# Substitutions in a nanobody against a TrmB domain protein

Target, transcription regulator TrmB N-terminal domain-containing protein: MAKRVYIADMEKALKEGKKPIELLNVILGFLNFKPIEIKIYNLLLNSSLTIKQIQNLLNLSERTIRKYIRRLDQEGFIIKKVEEGKRLKYVYTAVPVQEAWKKVKRKIQEILDETTRVLK

Starting nanobody: QVQLVESGGGLVQAGGSLRLSCAASGSDFTFDYMGWYRQAPGKQRELVAAIKSSGSTTYGDFVKGRFTISRGNAKNTVYLQMNSLSVEDTAVYYCAAYLNISPYFLLGYWGQGTQVTVSS

A model of the two together, with the target as the first chain:
């Protein structure tokens, strides 16, 4: 069974004054992002990597990496770029932490707004 | 507080060699991996080489056997031996270290970078 992030974990991180990326990671865990999705996001924050490089660094299959990359791209946490050279290749990079946080805040607010409407 | 300090960059003629060093200070733990990334002006930051705590390595495709990453005797020290350098290797080289701080979090530390310039 995969370990879950509890509200107490979020409260602890805030009380300890964790850095912005650490706080974002806790929130993503609370929102049930899988550990590997969070790790891929973190890996891509300051660099552009190919699928093969991500595979090697995280020791995961190409199929697994492509599944999570597609998910992260759909949610707007990473971007795909074409790297120019002798042959075109795709590299991935994460959107900045502040941009990711804006997306998370918007999603949480939408859920709260919808919940409020339903509970009327 | 963790600090990564790079050394060994500089100016070298094409065909020459350089050895980059990086040491992490301010921690008692062993990083899950350490490595080197590079960025040329107007280009994306790309992986050069990484070495995991297990000793396994990965390299960027452009390395083509010319560079070797290794661990030093001192804890959290890595070297990048760069041979057969060409003008295309001109970039700022960054040391990076990554640590799994929980099942959900991968935290990256970065040095300030060291310039490598290859003249023809």
């Amino acid at each position: 069974m995969a370990k879950r992030v509890y509200i107490a974990d979020m409260e602890k991180a805030l009380k300890e004054g964790k850095k912005p990326i650490e706080l974002l990671n806790v929130i993503l865990g609370f929102l049930n992002f899988k550990p590997i999705e969070i790790k891929i996001y973190n890996l891509l924050l300051n660099s552009s990597l190919t699928i093969k490089q991500i595979q090697n660094l995280l020791n995961l299959s190409e199929r697994t990496i492509r599944k999570y990359i597609r998910r992260l791209d759909q949610e707007g946490f990473i971007i795909k770029k074409v790297e120019e050279g002798k042959r075109l290749k795709y590299v991935y990079t994460a959107v900045p932490v502040q941009e990711a946080w804006k997306k998370v805040k918007r999603k949480i607010q939408e859920i709260l707004d919808e919940t409020t409407r339903v509970l009327k | 507080q963790v600090q990564l300090v790079e050394s060994g960059g500089g100016l070298v003629q094409a065909g020459g060699s350089l050895r980059l060093s990086c040491a992490a200070s301010g921690s008692d733990f062993t990083f899950d991996y350490m490595g080197w990334y590079r960025q040329a002006p107007g280009k994306q930051r790309e992986l050069v080489a990484a070495i995991k705590s297990s000793g396994s390595t990965t390299y960027g495709d452009f390395v083509k056997g010319r560079f070797t990453i290794s661990r030093g005797n001192a804890k959290n020290t890595v070297y990048l031996q760069m041979n057969s350098l060409s003008v295309e290797d001109t970039a700022v080289y960054y040391c990076a270290a990554y640590l799994n701080i929980s099942p959900y979090f991968l935290l990256g530390y970065w040095g300030q970078g060291t310039q490598v310039t290859v003249s023809s």

The site was largely helical. The nanobody's CDR3 lay against target residues including E22, N25, V26, P35, K39 and L43. CDR1 and CDR2 converged on target L57, while the framework met the target's N46–S48 loop. Numbering is sequential along each chain rather than by an antibody scheme, and all substitutions belong to the nanobody. The structures and binding changes were computational predictions, unconfirmed by measurement.

## Step 1: Y98M/L106W

In CDR3, Y98 rested on target L43, and L106 on target K39 and L43. The variant was predicted to bind much more weakly than the start, which remained the working design. No reliable pose emerged, and neither substitution could be blamed individually.

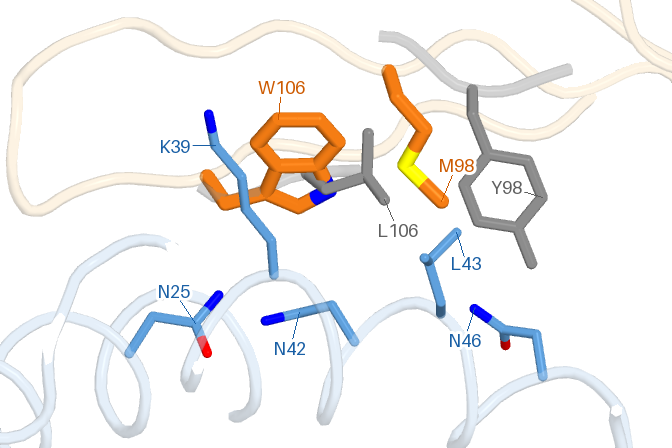
Y98M/L106W near target K39, N42 and L43, with old side chains gray, new ones orange and target residues blue. Here and below, any dashes link polar atoms that lie close in one sampled model; the text counts only contacts that most of the models share.

## Step 2: L106V

The leucine against target K39 and L43 was replaced alone. This variant was predicted to bind more weakly. Its pose was uncertain, but the shorter, β-branched valine may have fitted that surface less well.

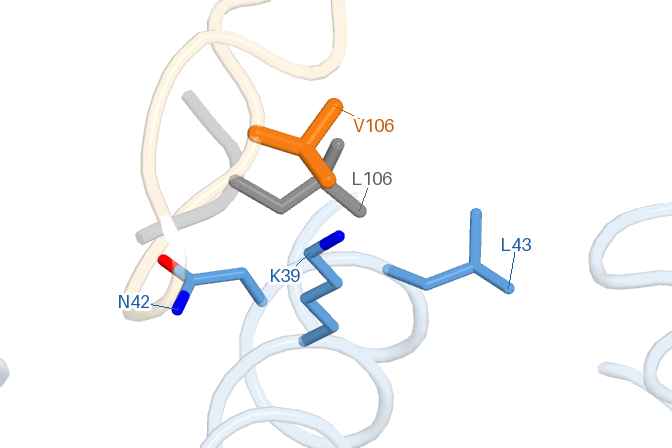
L106V beside target K39, N42 and L43.

## Step 3: Y33H

Y33 in CDR1 lay against target L43 and L57. With histidine, the nanobody was predicted to bind much more tightly and became the working design. H33 touched only target L57, and the hydrogen bond from nanobody K52 moved from the backbone of target N56 to that of L57. The smaller ring perhaps let CDR1 and CDR2 settle better there.

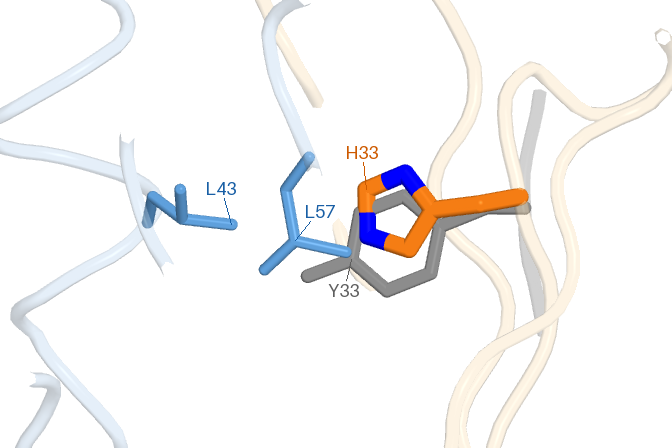
Y33H with target L43 and L57.

## Step 4: N100E

N100 in CDR3 hydrogen-bonded to target K39. Predicted binding was essentially unchanged, so asparagine stayed. Glutamate formed a salt bridge with that lysine, but the cost of desolvating the charges may have offset their attraction.

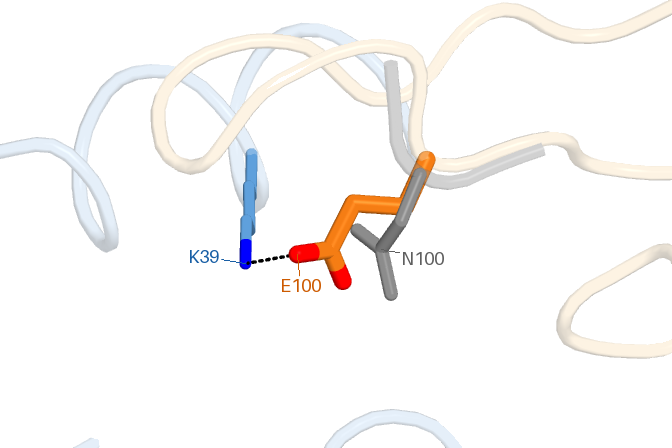
N100E beside target K39.

## Step 5: Y59R/S102G/F105I

Y59 in CDR2 grazed target Q53; in CDR3, S102 grazed target K39 and F105 covered target N25 and V26. The variant was predicted to bind about equally well and was not kept. R59 and G102 remained peripheral, and I105 only brushed target N25 and K39, suggesting that the ring was dispensable.

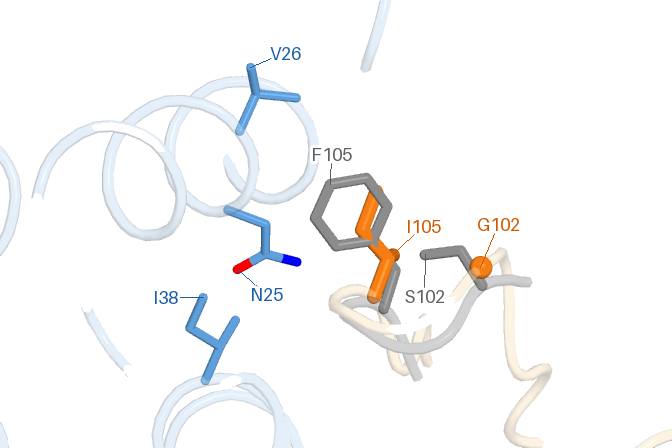
F105I and S102G with target N25, V26 and I38.

## Step 6: H33F/K52N/F105Y

H33 and CDR2 residue K52 both engaged target L57, while F105 met target N25 and V26. The combination was predicted to bind more weakly. F33 reached target L43 and L57, N52 bonded to the target's N56 backbone, and Y105 skimmed target N25. The pose shifted, breaking the framework's hydrogen bonds to target S48, which may explain the loss.

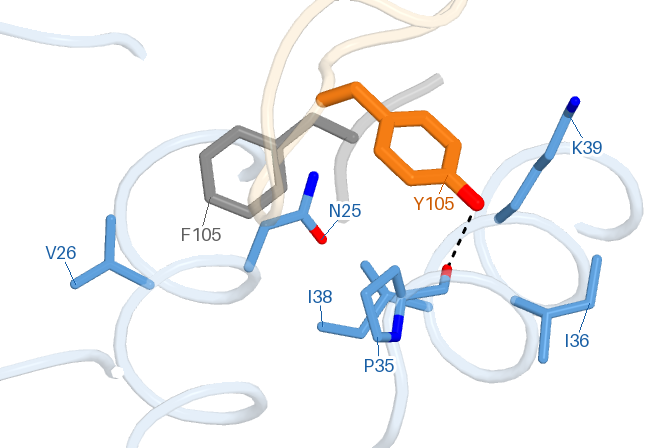
F105Y near target N25, V26 and I38.

## Step 7: Y98T/P103M/L106W

Y98 contacted target L43, L106 contacted target K39, and P103 lightly touched target P35 and K39. The resulting nanobody was predicted to bind much more weakly and could not be placed reliably. As in step 1, losing the tyrosine and adding tryptophan could not be separated.

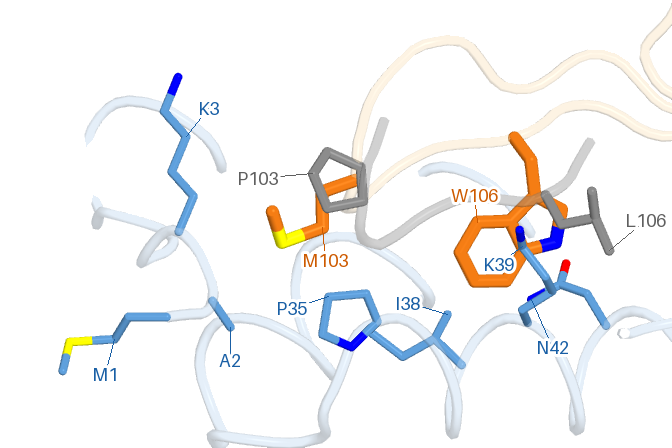
L106W and P103M near target P35, K39 and N42.

## Step 8: H33W/A50M/F105N

H33 rested on target L57, which A50 in CDR2 just reached; F105 lay on target N25 and V26. Much weaker binding was predicted, without a dependable pose. Larger side chains may have crowded target L57, although F105N could also have contributed.

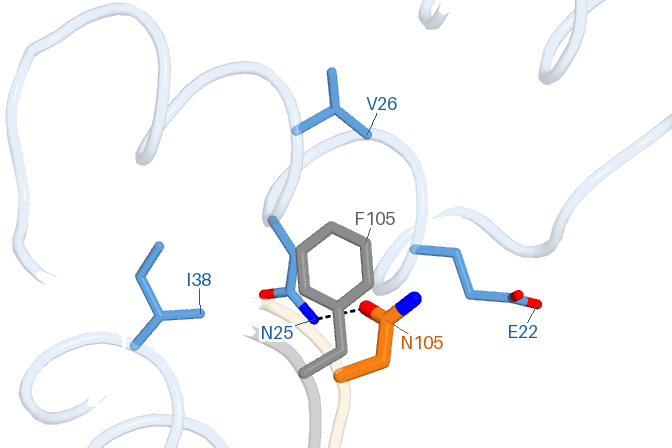
F105N among target E22, N25, V26 and I38.

## Step 9: D32F

D32 in CDR1 made only marginal contact with target L57. The phenylalanine variant was predicted to bind much more weakly. Its pose was unresolved, and the aspartate's slight contact did not explain so large an effect.

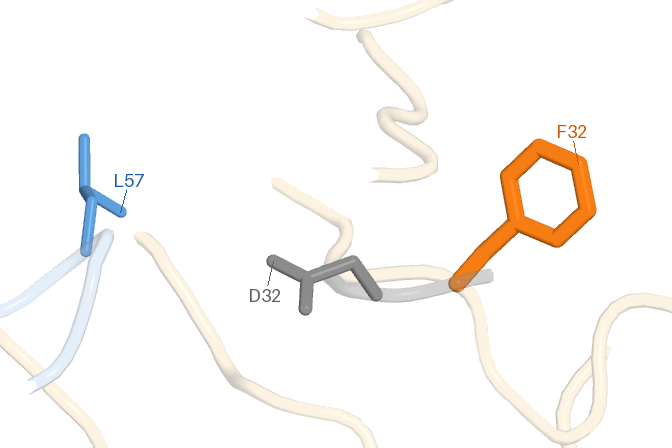
D32F near target L57, with the variant superimposed on the working design's pose.

## Step 10: Y104I

Y104 in CDR3 leaned on target P35. Predicted binding hardly changed, and tyrosine was retained. Isoleucine contacted target P35 and I38, suggesting that this nonpolar patch accepted an aliphatic side chain as readily as a ring.

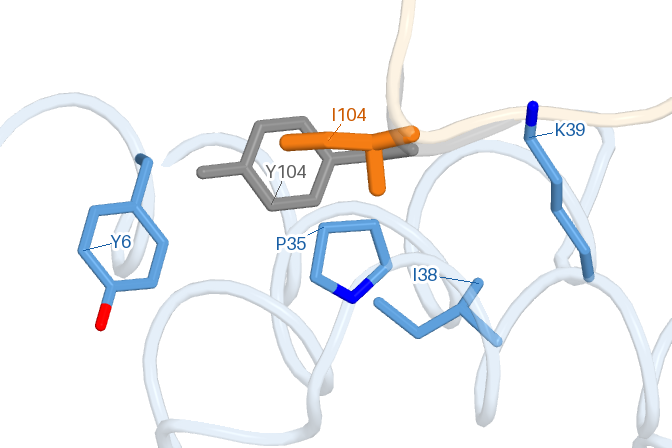
Y104I beside target P35 and I38.

## Step 11: N100T/F105Y

N100 bonded to target K39, and F105 touched target N25 and V26. The pair left predicted binding about level and was set aside. T100 scarcely reached the lysine, Y105 rested on target N25, and CDR2 gained hydrogen bonds to target N56 and N59 while loosening from L57. Gains and losses possibly cancelled.

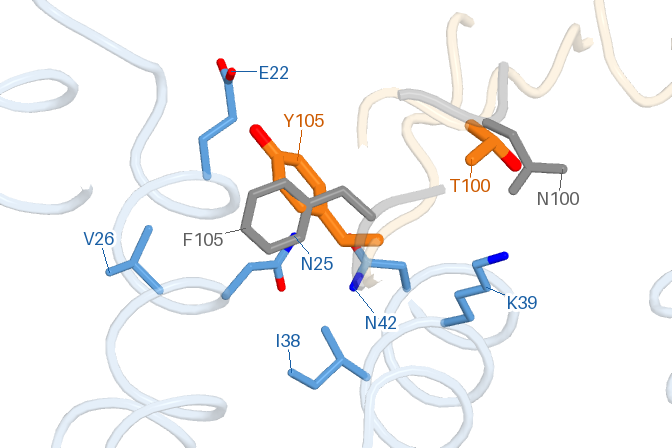
N100T/F105Y with target N25, V26 and K39.

## Step 12: S102K/L106V

L106 lay against target K39, which S102 only brushed. The variant was predicted to bind more weakly. K102 found no stable partner, V106 touched target K39 and N42, and nanobody N100 lost its hydrogen bond. Given step 2, valine was the likelier cause.

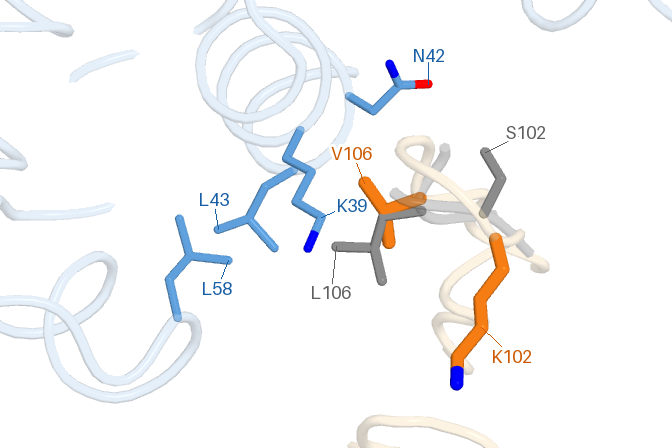
S102K/L106V near target K39, N42 and L43.

## Step 13: K52H

K52 lay along target L57 and hydrogen-bonded to its backbone. With this single substitution, the nanobody was predicted to bind much more weakly. Histidine made only glancing contact with target N56 and L57, probably lacking lysine's reach and flexibility.

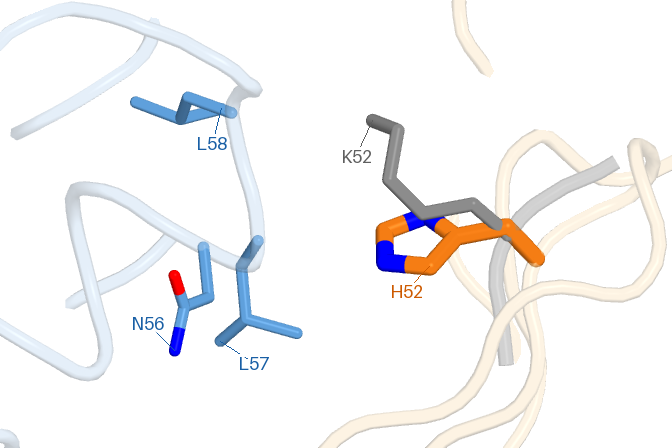
K52H beside target N56, L57 and L58.

## Step 14: Y59Q/F105Y

Y59 skimmed target Q53, and F105 covered target N25 and V26. This pair was predicted to bind more tightly and joined H33 in the working design. Q59 stayed peripheral, Y105 additionally reached target I38, and nanobody T58 gained a hydrogen bond to target N56. These contacts may have helped, but neither substitution was isolated, and F105Y had brought no gain in other combinations.

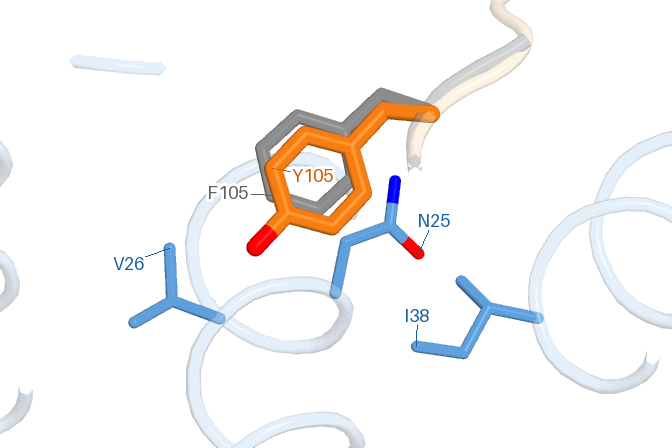
F105Y with target N25, V26 and I38.

## Step 15: T58Q

T58 in CDR2 hydrogen-bonded to target N56 and nestled against it and target L57. The glutamine variant was predicted to bind much more weakly. Q58 still touched target N56 but lost both the bond and the leucine contact. Threonine's compact pairing of hydroxyl and methyl groups apparently suited this partly polar surface.

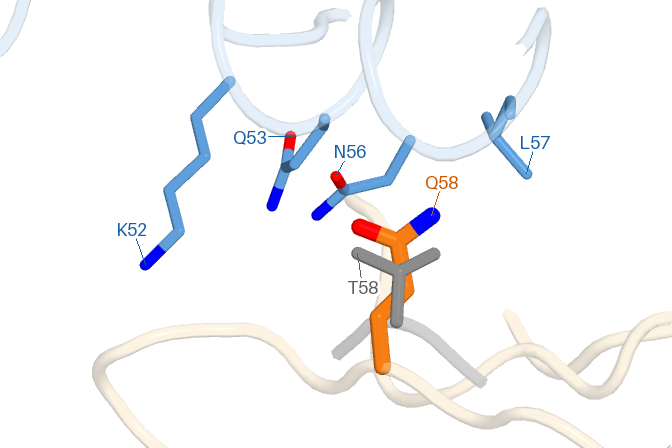
T58Q near target Q53, N56 and L57.

## Step 16: Y105I/L106F

Y105 spanned target N25, V26 and I38, while L106 met target K39. Similar binding was predicted, leaving the working design unchanged. I105 touched target E22 and V26; F106 lay on target K39 and L43, its backbone bonding to target N25 and N42. A phenyl ring thus seemed acceptable at 106, at least alongside I105.

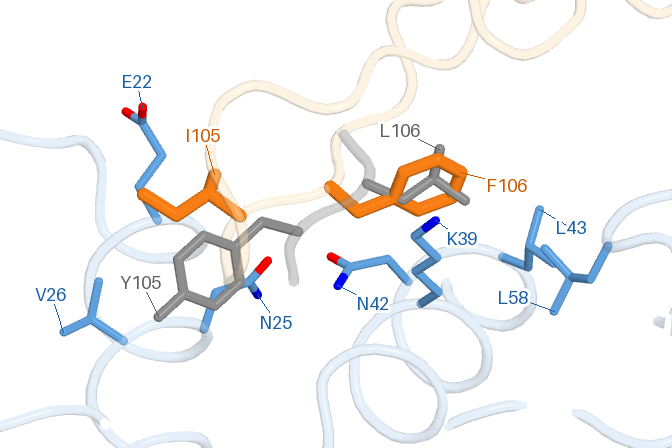
Y105I/L106F among target E22, V26, K39 and L43.

## Step 17: N100T/P103W/L107R

N100 and the P103 backbone bonded to target K39, and L107 rested on target I21 and E22. The variant was predicted to bind more tightly, and all three substitutions were carried forward. T100 kept the hydrogen bond, W103 spread over target K3, V5 and P35, and R107 sat near the like-charged target K19. Surface buried by tryptophan plausibly outweighed that repulsion, though no variant tested it alone.

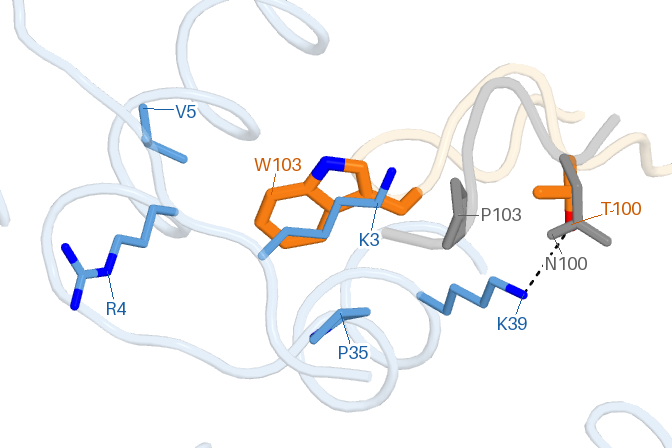
P103W and N100T with target K3, V5, P35 and K39.

## Step 18: L106R/R107G

L106 contacted target K39 and L43, its backbone bonding to target N42, while R107 lay near target K19. Much weaker binding was predicted, with no trustworthy pose. Arginine at 106 may have repelled target K39, and glycine may have loosened the loop.

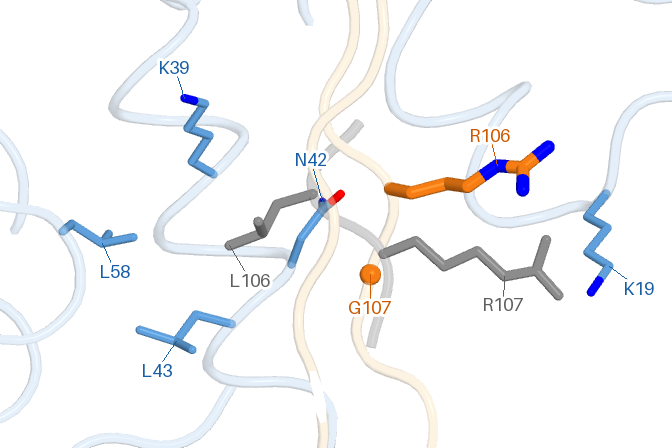
L106R/R107G near target K19, K39 and L43, with the variant superimposed on the working design's pose.

## Step 19: A50D

A50 just reached target L57. With aspartate, the nanobody was predicted to bind much more weakly. D50 pressed against the leucine, nanobody T58 lost contact with it, and the bond from nanobody T100 to target K39 disappeared. Placing a charge against a nonpolar side chain was probably costly.

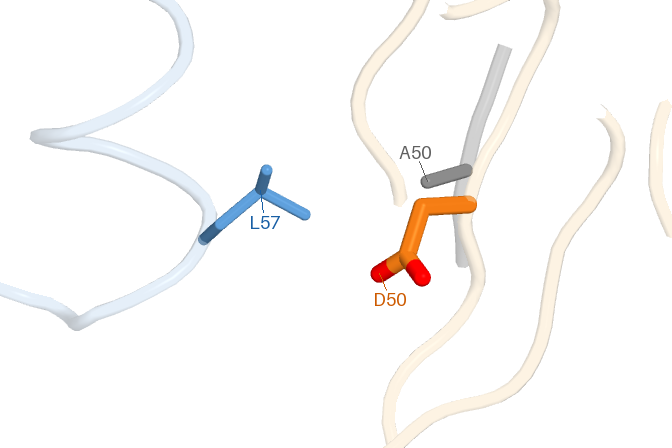
A50D beside target L57.

## The final design: Y33H/Y59Q/N100T/P103W/F105Y/L107R

The best design of the series, from step 17, had a confidently modelled interface and was predicted to bind much more tightly than the start.

Final sequence: QVQLVESGGGLVQAGGSLRLSCAASGSDFTFDHMGWYRQAPGKQRELVAAIKSSGSTTQGDFVKGRFTISRGNAKNTVYLQMNSLSVEDTAVYYCAAYLTISWYYLRGYWGQGTQVTVSS

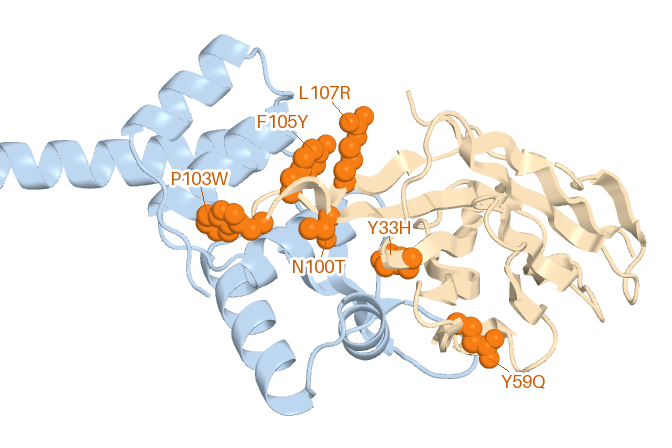
The final complex, with the target pale blue, the nanobody pale orange and side chains differing from the start as orange spheres.

## What this target wants from a binder

Around target N56 and L57, the predictions favored a precise fit from the nanobody: histidine at 33, a small uncharged residue at 50, a long hydrogen-bond donor at 52 and threonine at 58. Y33H was the only gain traced to a single substitution. Framework residues Q44 and R45 held target S48 in both the starting and final models.

In CDR3, the favored design kept Y98 on target L43, a polar residue at 100 facing target K39, and a sizeable hydrophobic residue at 106 against both. Positions 104 and 105 tolerated isoleucine as well as aromatic rings. In the final model, W103 covered target K3, V5 and P35, with Y104 shifted toward target N25 and V26, and Y105 toward target I21 and E22.

The predictions argued against D32F, A50D, K52H, T58Q and L106V individually. Replacing Y98, or placing tryptophan or arginine at 106, also looked unfavorable, although that evidence came only from combinations.